A phenylalanine on a loop marked one edge of the site on this target, a response regulator receiver domain-containing protein from Simiduia. In the starting design, a 93-residue helical minibinder, side chains from several helices gathered around its ring. All structures and binding changes described here were computed, not measured in the lab.

Target sequence: MKPTSSAPTHMVLLSESSMQSKMLANLMADRLQLECKLTDNTNQIAHLFSGDQNLLLIDTQHFDLTALRALLQNLQSKVSRLVVALFNVIPSSEQEHLAEWPQVKGLFYLNADHNQLLKGLQSLVAGHLWLPRQVANQLVEQNRRPPMDSGSRQMLTRRELQIMELLADGATNLQIAEALFVSEHTIKSHLYNVFKKIDVKNRLQACNWARNNI

Starting binder: SDALDLLALALRRYKGENREELKSIVRQYREAEKNGASEKEIRKLKRDAEVLAYKIAQANGLSDGGFAAIMEAAKERAKDPKMREKARKFVDQ

In silico complex, binder last:
């Protein structure tokens, strides 16, 4: 067991002052073996960090996006060894874009329980990323990558991927069509193209493929 | 915003008693914007609508990726005035 100087030694929880927040701070401090301070004040966060590696956990439900953007911009220029994690995020909400700041290494959706949060924070302390797949894919897309060979079964279009996400969840063609605001005919046409791309012959095979590959 | 009406419309085929509550919150959000309510109140209503939509999706077995697909589609279709009007009529029923 050899702690490195790059491992975080302090954690700050940015959230409202509530019993739930205090209990979360205490739980994470105990389980991560870090000192944890709870604050609801975005303007004083830099004062809470030392010269050591620091972890900032942000409860996104209590702060507007403008305030959080300003905070991240300020911390980026003032704290060079900061790991930021966001929690209580709704998938595809506007706050998801906060992951575009390079110090944001973790993002937890609202449905994450304490065990998932702990596992993710432990991974962040170890120096790894903890981002949902769709967030990681979006960040890769922003850095622009050449498309893979046209014959690759991994090169689904954005619309085809949306359809396959819902298919894997068990949605009917009607449900997919209505959820994505297109006709059932359009869904059937997209599925035909996807079946050829991923080399399956029917919906059951496509659903099995989606569960194993998404 | 208009995307919240679209989100409610997209979820109309998913089962759960919370669908009428979602429509009610979306109506409250539109009323608050129209009447110039505080930014704090408007932000809370928007989040409440998004949380409830996410809960409906989870109760119906949608993954986070599936819900994200619906959210993205709603935002894109909110650019279409005809879809915005259709969604508003659905929510107001």
């Amino acid at each position: 067991m050899k702690p490195t100087s790059s491992a975080p030694t302090h954690m700050v929880l940015l959230s409202e002052s509530s019993m739930q927040s205090k209990m979360l701070a205490n739980l994470m401090a105990d389980r991560l073996q870090l000192e944890c301070k709870l604050t609801d004040n975005t303007n004083q966060i830099a004062h809470l960090f030392s010269g050591d590696q620091n972890l900032l956990l942000i409860d996104t439900q209590h702060f507007d996006l403008t305030a959080l953007r300003a905070l991240l911009q300020n911390l980026q220029s003032k704290v060079s060894r900061l790991v930021v994690a966001l929690f209580n995020v709704i998938p595809s909400s506007e706050q998801e874009h906060l992951a575009e700041w390079p110090q944001v290494k973790g993002l937890f959706y609202l449905n994450a329980d304490h065990n998932q949060l702990l596992k993710g924070l432990q991974s962040l302390v170890a120096g790894h990323l903890w981002l949902p797949r769709q967030v990681a894919n979006q960040l890769v897309e922003q850095n622009r990558r050449p498309p893979m060979d046209s014959g690759s079964r991994q090169m689904l279009t954005r619309r085809e991927l949306q359809i396959m996400e819902l298919l894997a969840d068990g949605a009917t063609n009607l449900q997919i069509a209505e959820a994505l605001f297109v006709s059932e005919h359009t869904i059937k046409s997209h599925l035909y193209n996807v079946f050829k791309k991923i080399d399956v012959k029917n919906r059951l095979q496509a659903c099995n493929w989606a569960r194993n590959n998404i | 915003s208009d995307a919240l009406d679209l989100l409610a419309l997209a979820l109309r085929r998913y089962k759960g008693e919370n669908r009428e509550e979602l429509k009610s919150i979306v109506r409250q959000y539109r009323e608050a914007e129209k009447n110039g309510a505080s930014e704090k109140e408007i932000r809370k209503l928007k989040r409440d609508a998004e949380v409830l939509a996410y809960k409906i999706a989870q109760a119906n077995g949608l993954s986070d990726g599936g819900f994200a697909a619906i959210m993205e589609a709603a935002k894109e279709r909110a650019k279409d005035p005809k879809m915005r009007e259709k969604a508003r009529k659905f929510v107001d029923q």

That phenylalanine was target Phe181. Binder helix 1 lay beside it, helix 3 reached the target loops carrying Pro91 and Asn111, and helix 4 spanned both regions. Each candidate was made from the current lead, initially the starting design, and compared with it.

The first candidate, F67L+A68V, altered helix 4, where Phe67 rested on target Ile90 and Pro91 and the Ala68 backbone hydrogen-bonded to target Ser92. Predicted binding was far worse than the current lead's. The binder could not be placed reliably, perhaps through loss of the ring, crowding at position 68, or both.

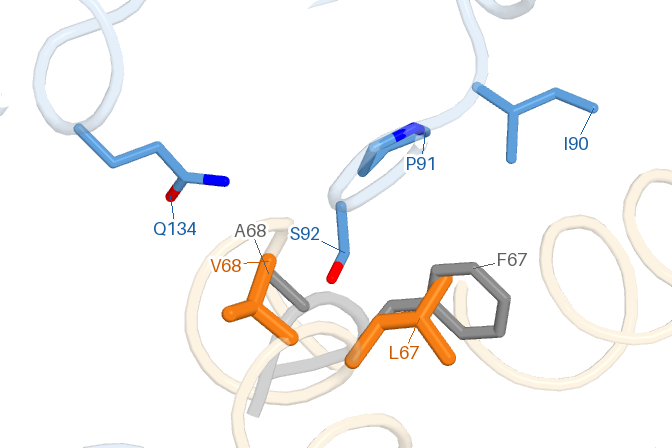
F67L+A68V near target Ile90, Pro91 and Ser92, with old side chains gray, new ones orange and target residues blue. These views use one predicted model apiece and draw its polar contacts as dashes; only those that persist from model to model count as bonds in the text.

S63R+D64L replaced Ser63, a loop residue hydrogen-bonded to target Asp169, and binder Asp64, which touched target Pro91 and Tyr109 and hydrogen-bonded to Asn111. The pair was computed to be strongly unfavorable for binding. No dependable complex emerged, suggesting that at least one position needed its compact polar group.

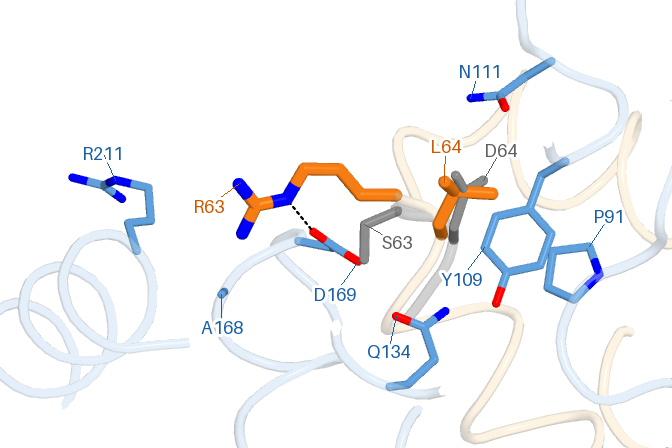
S63R+D64L near target Pro91, Tyr109, Asn111 and Asp169.

Y14T+D64T changed the same aspartate along with Tyr14, a loop residue that grazed target Ala171 and Gln175. This variant's modelled affinity seemed lower than the current lead's. Thr14 had no lasting partner, while Thr64 kept the packing without the hydrogen bond. Threonine's branched shape may have fitted position 64 poorly, though neither swap was isolated.

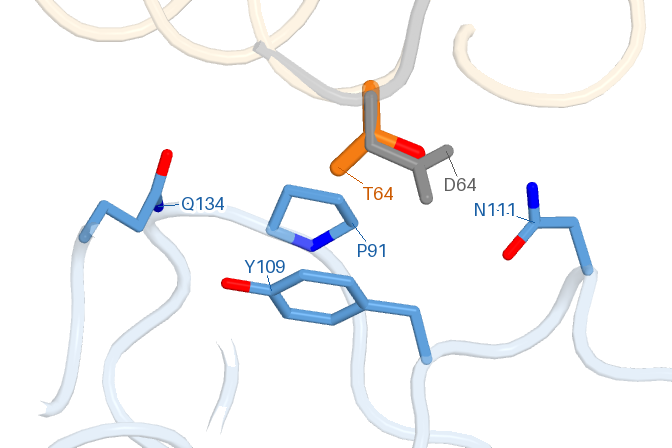
D64T beside target Pro91, Tyr109 and Asn111.

F67Y+A68L returned to the pair facing target Ile90, Pro91 and Ser92. Binding was predicted to fall far below the current lead's, and no trustworthy pose was found. Since tyrosine preserved the ring, leucine's bulk was a plausible cause, although the added hydroxyl could also have interfered.

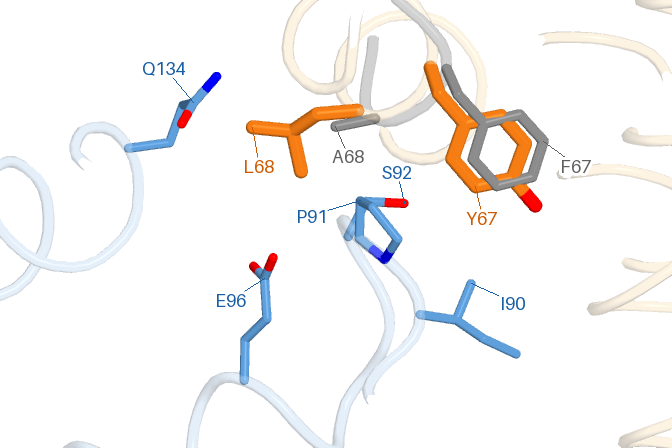
F67Y+A68L beside target Ile90, Pro91 and Ser92.

R12K exchanged a helix 1 arginine that formed a salt bridge with target Glu178. The swap was neutral for predicted binding and was not kept. Lysine only brushed the glutamate, which suggested that the bridge contributed little, as is common when water competes for surface charges.

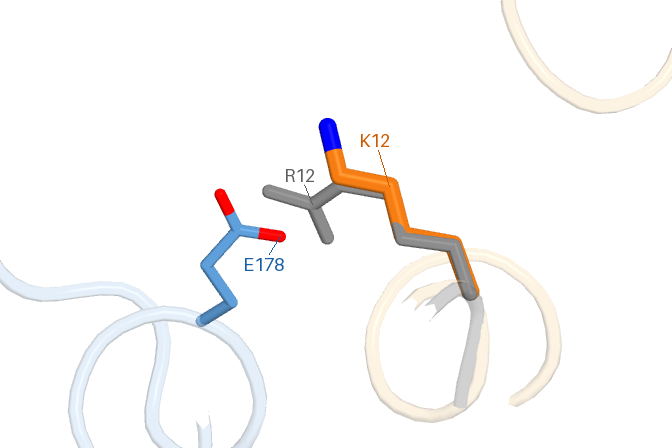
R12K beside target Glu178.

R12E+D64N reversed that arginine's charge and made an amide of the aspartate facing target Pro91, Tyr109 and Asn111. Computed affinity appeared higher, and this candidate became the current lead. Glu12 made no stable target contact, while Asn64 kept all the aspartate's partners. A neutral amide may have been cheaper to bury, but the contacts did not reveal which swap helped.

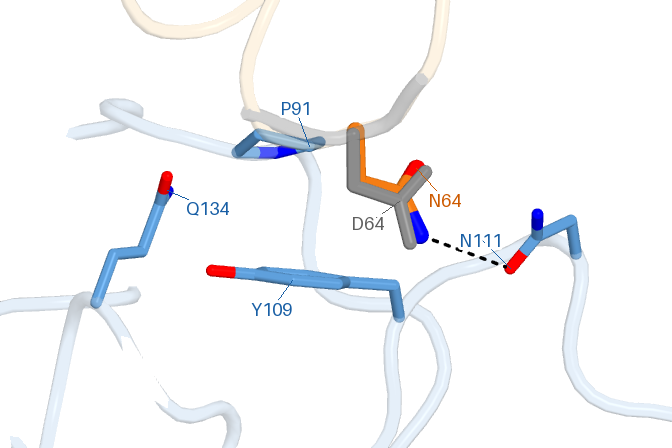
D64N among target Pro91, Tyr109 and Asn111.

M71H replaced a helix 4 methionine lying against target Ser92. Predicted binding was better than the current lead's, so the swap was carried forward. Histidine retained that contact and hydrogen-bonded to the backbone of target Pro91, probably the source of the gain, since loop backbones often have polar groups left unpaired. Nearby, binder Ala68 settled against Pro91, while binder Glu72 stopped packing against Ser92.

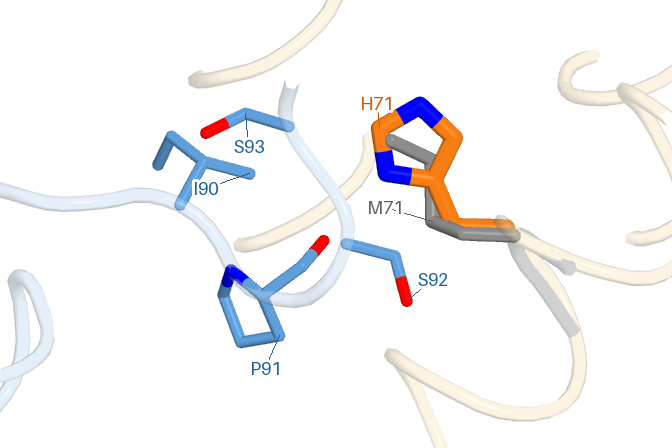
M71H beside target Pro91, Ser92 and Ser93.

R13P+L62V altered two loop residues: Arg13, salt-bridged to target Glu178, and Leu62, which skimmed target Leu166 and Asp169. The pair was modelled as neutral for binding, leaving the current lead unchanged. Pro13 leaned on target Gln175 and Glu178, Val62 remained peripheral, and binder Lys75 gained a hydrogen bond to target Ser92. These contacts may have offset the lost bridge.

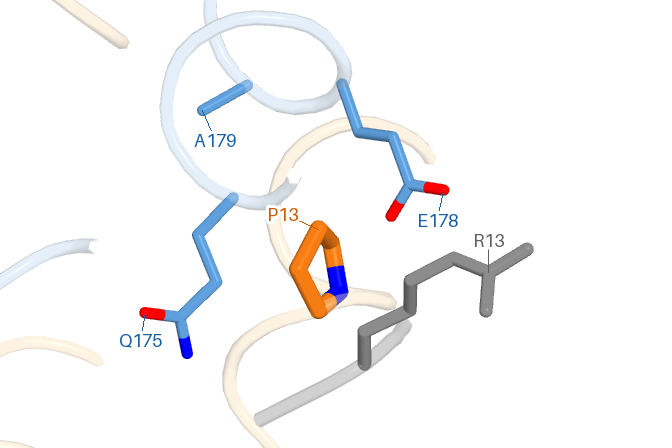
R13P near target Gln175 and Glu178.

Y54N shortened a helix 3 tyrosine that covered target Ile90, Pro91, Leu110 and Asn111 and hydrogen-bonded to the last. The variant's predicted affinity looked much lower than the current lead's. Asparagine scarcely reached this patch, and target Ile90 lost binder Phe67 while meeting binder Arg47 and Glu50. The broad ring had probably been needed to span the two target loops.

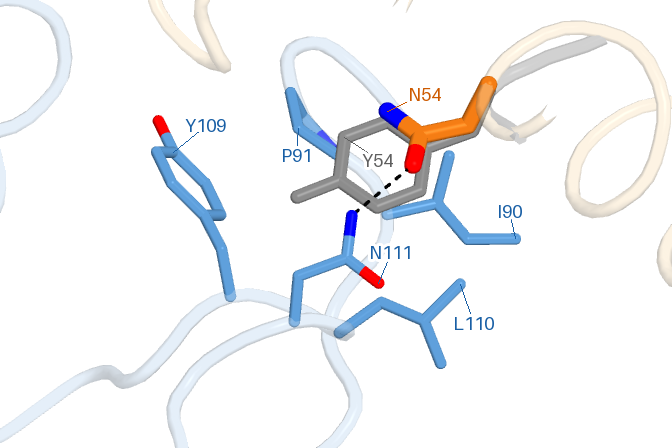
Y54N facing target Ile90, Pro91, Leu110 and Asn111.

R77M changed a helix 4 arginine that lay against target Phe181. Computed binding was worse than the current lead's. Methionine still touched the ring, so the contacts left the decline unexplained, though a positive charge can attract an aromatic face in a way methionine cannot.

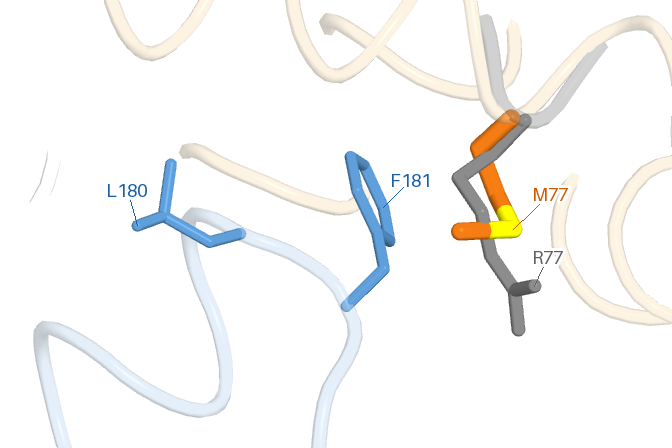
R77M beside target Leu180 and Phe181.

A68G+K75H involved two helix 4 residues hydrogen-bonded to target Ser92, with Ala68 also touching target Pro91. The pair was predicted to favor binding and joined the current lead. Gly68 kept its backbone bond, His75 only grazed the serine, and binder Glu72 gained packing against target Arg158 and a hydrogen bond to target Gln162. Binder Glu39 also came near the like-charged target Asp64. Removing a methyl may have let the helix seat better, but either swap could have been responsible.

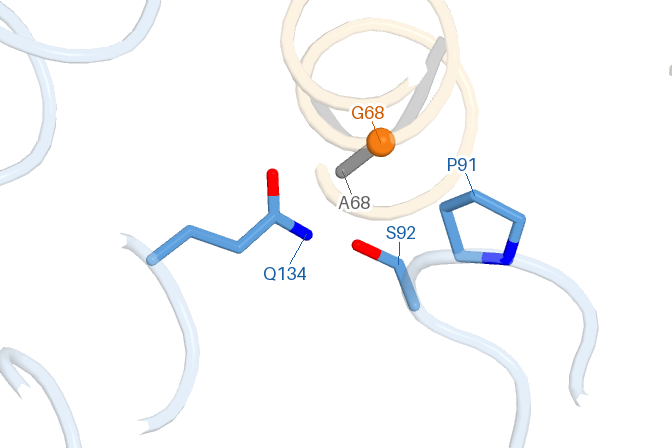
A68G beside target Pro91 and Ser92.

R43L+Q58W altered helix 3, where Arg43 formed a salt bridge with target Asp64 and Gln58 hydrogen-bonded to target Asn111. Modelled affinity appeared far lower than the current lead's. Leucine touched the aspartate without balancing its charge, and tryptophan found no consistent partner. Either lost polar interaction could have mattered.

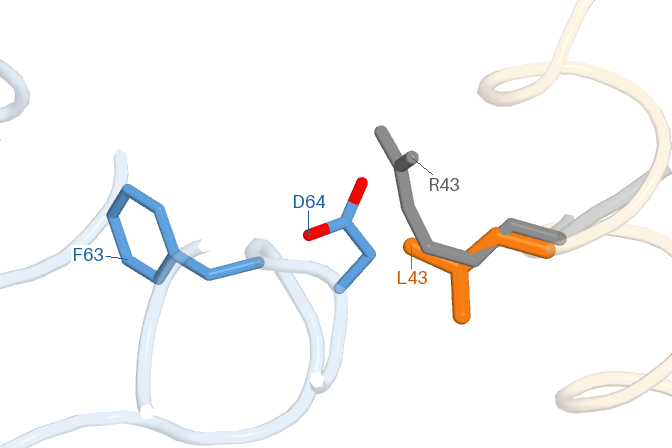
R43L near target Phe63 and Asp64.

I70Y+A73E enlarged two helix 4 residues: Ile70, against target Leu166 and Ala179, and Ala73, against target Leu180 and Phe181. Binding was expected to be weaker than the current lead's. Both kept their partners, and Glu73 added a salt bridge to target Arg159. Binder Arg77 bonded to the backbone of target Leu180 but also approached Arg159, a like charge. Extra bulk and polarity probably suited this hydrophobic patch poorly.

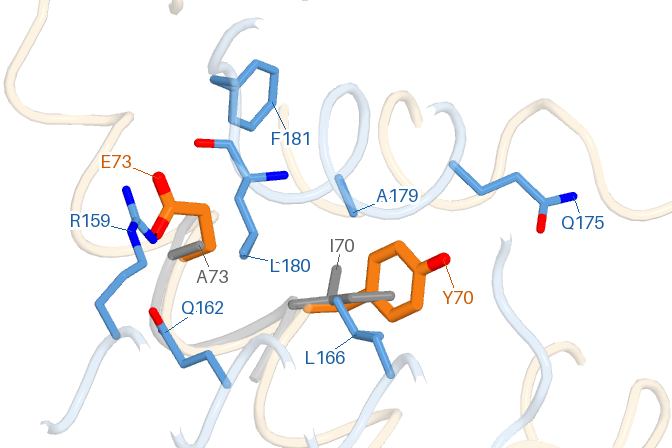
I70Y+A73E among target Arg159, Leu166, Ala179, Leu180 and Phe181.

A73W changed only the alanine beside target Leu180 and Phe181. It was unfavorable for predicted binding. Tryptophan touched just Phe181, while binder Leu6 lost that ring and binder Arg13 lost its bridge to target Glu178. The large indole may have wedged neighboring contacts apart.

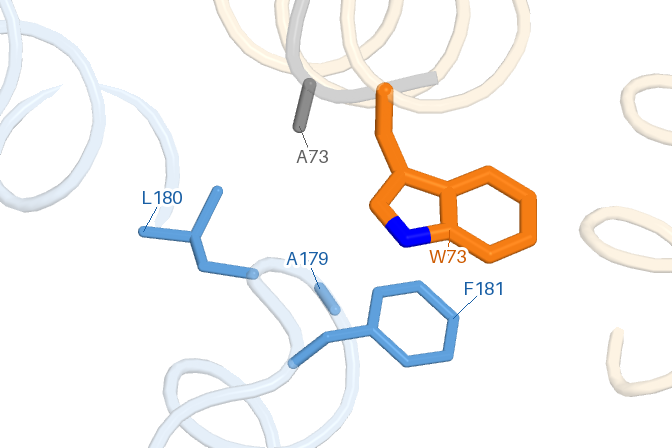
A73W beside target Ala179, Leu180 and Phe181.

R47K+Y54I replaced the tyrosine spanning the two target loops and, also on helix 3, Arg47, which touched target Gln61 and hydrogen-bonded to the backbone of target Asn88. Computed affinity seemed far below the current lead's, with no reliable bound arrangement. Losing the tyrosine ring was again a likely cause, though the lysine may have contributed.

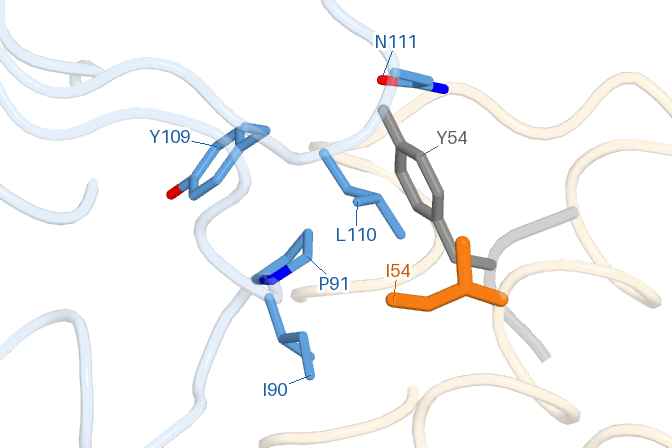
Y54I facing target Ile90, Pro91, Leu110 and Asn111.

N64T exchanged the asparagine at the start of helix 4, which touched target Pro91 and Tyr109 and hydrogen-bonded to Asn111. Predicted binding was much worse than the current lead's. Threonine preserved those contacts, but packing was lost between binder Tyr54 and target Ile90, and between binder Arg13 and target Glu178. Branching close to the backbone may have shifted how the binder sat.

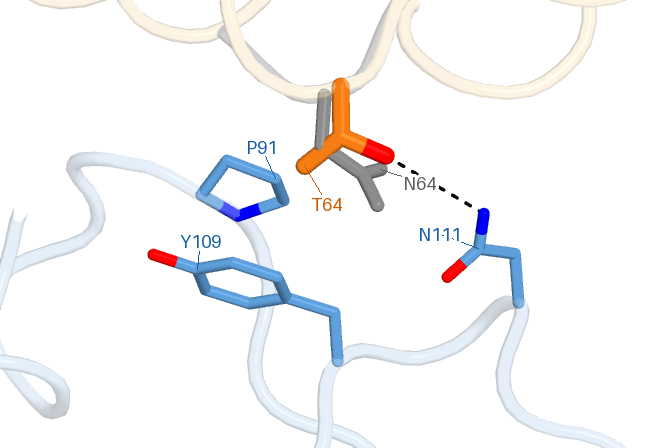
N64T among target Pro91, Tyr109 and Asn111.

A73S+E76R changed the alanine against target Leu180 and Phe181 and a helix 4 glutamate salt-bridged to target Arg159. The pair was computed to be neutral for binding and was not retained. Ser73 left Phe181 but hydrogen-bonded to the Leu180 backbone, while Arg76 put a positive charge near Arg159. A gain and a loss may have cancelled, or both may have been minor.

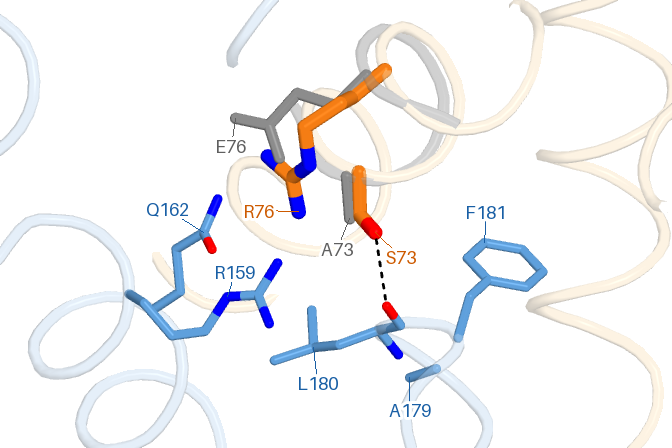
A73S+E76R near target Arg159, Leu180 and Phe181.

The best design overall carried R12E+D64N+A68G+M71H+K75H. It was predicted to bind far better than the starting design, with a confidently modelled interface.

Final binder: SDALDLLALALERYKGENREELKSIVRQYREAEKNGASEKEIRKLKRDAEVLAYKIAQANGLSNGGFGAIHEAAHERAKDPKMREKARKFVDQ

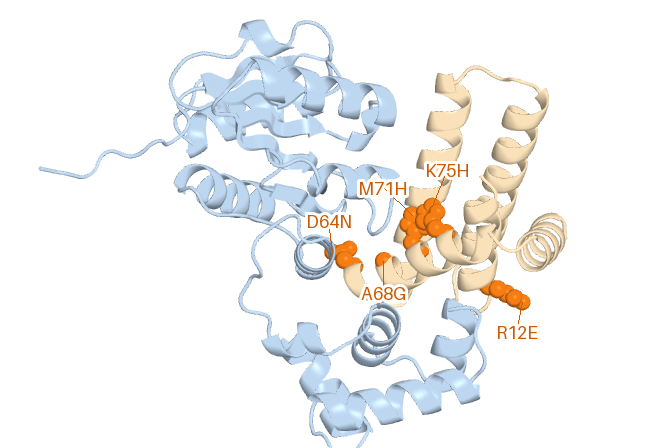
The final complex, with the target pale blue, the binder pale orange and side chains that differ from the start as orange spheres.

The predictions favored a binder that fitted closely over the target's Pro91 and Asn111 loops, with tyrosine at binder position 54 to span them, asparagine rather than threonine at 64, and histidine at 71 to bond with the target backbone. On the weaker evidence of paired swaps, they also favored phenylalanine at 67, a very small residue at 68, and keeping the polar contacts of binder Arg43, Gln58 and Ser63.

Around target Phe181, they favored arginine at binder position 77, a small side chain at 73 and, less certainly, isoleucine at 70. The salt bridges from binder positions 12, 13 and 76 appeared replaceable. The changes to avoid were removing the ring at 54, branching at 64, and adding bulk where helix 4 lay close to the target.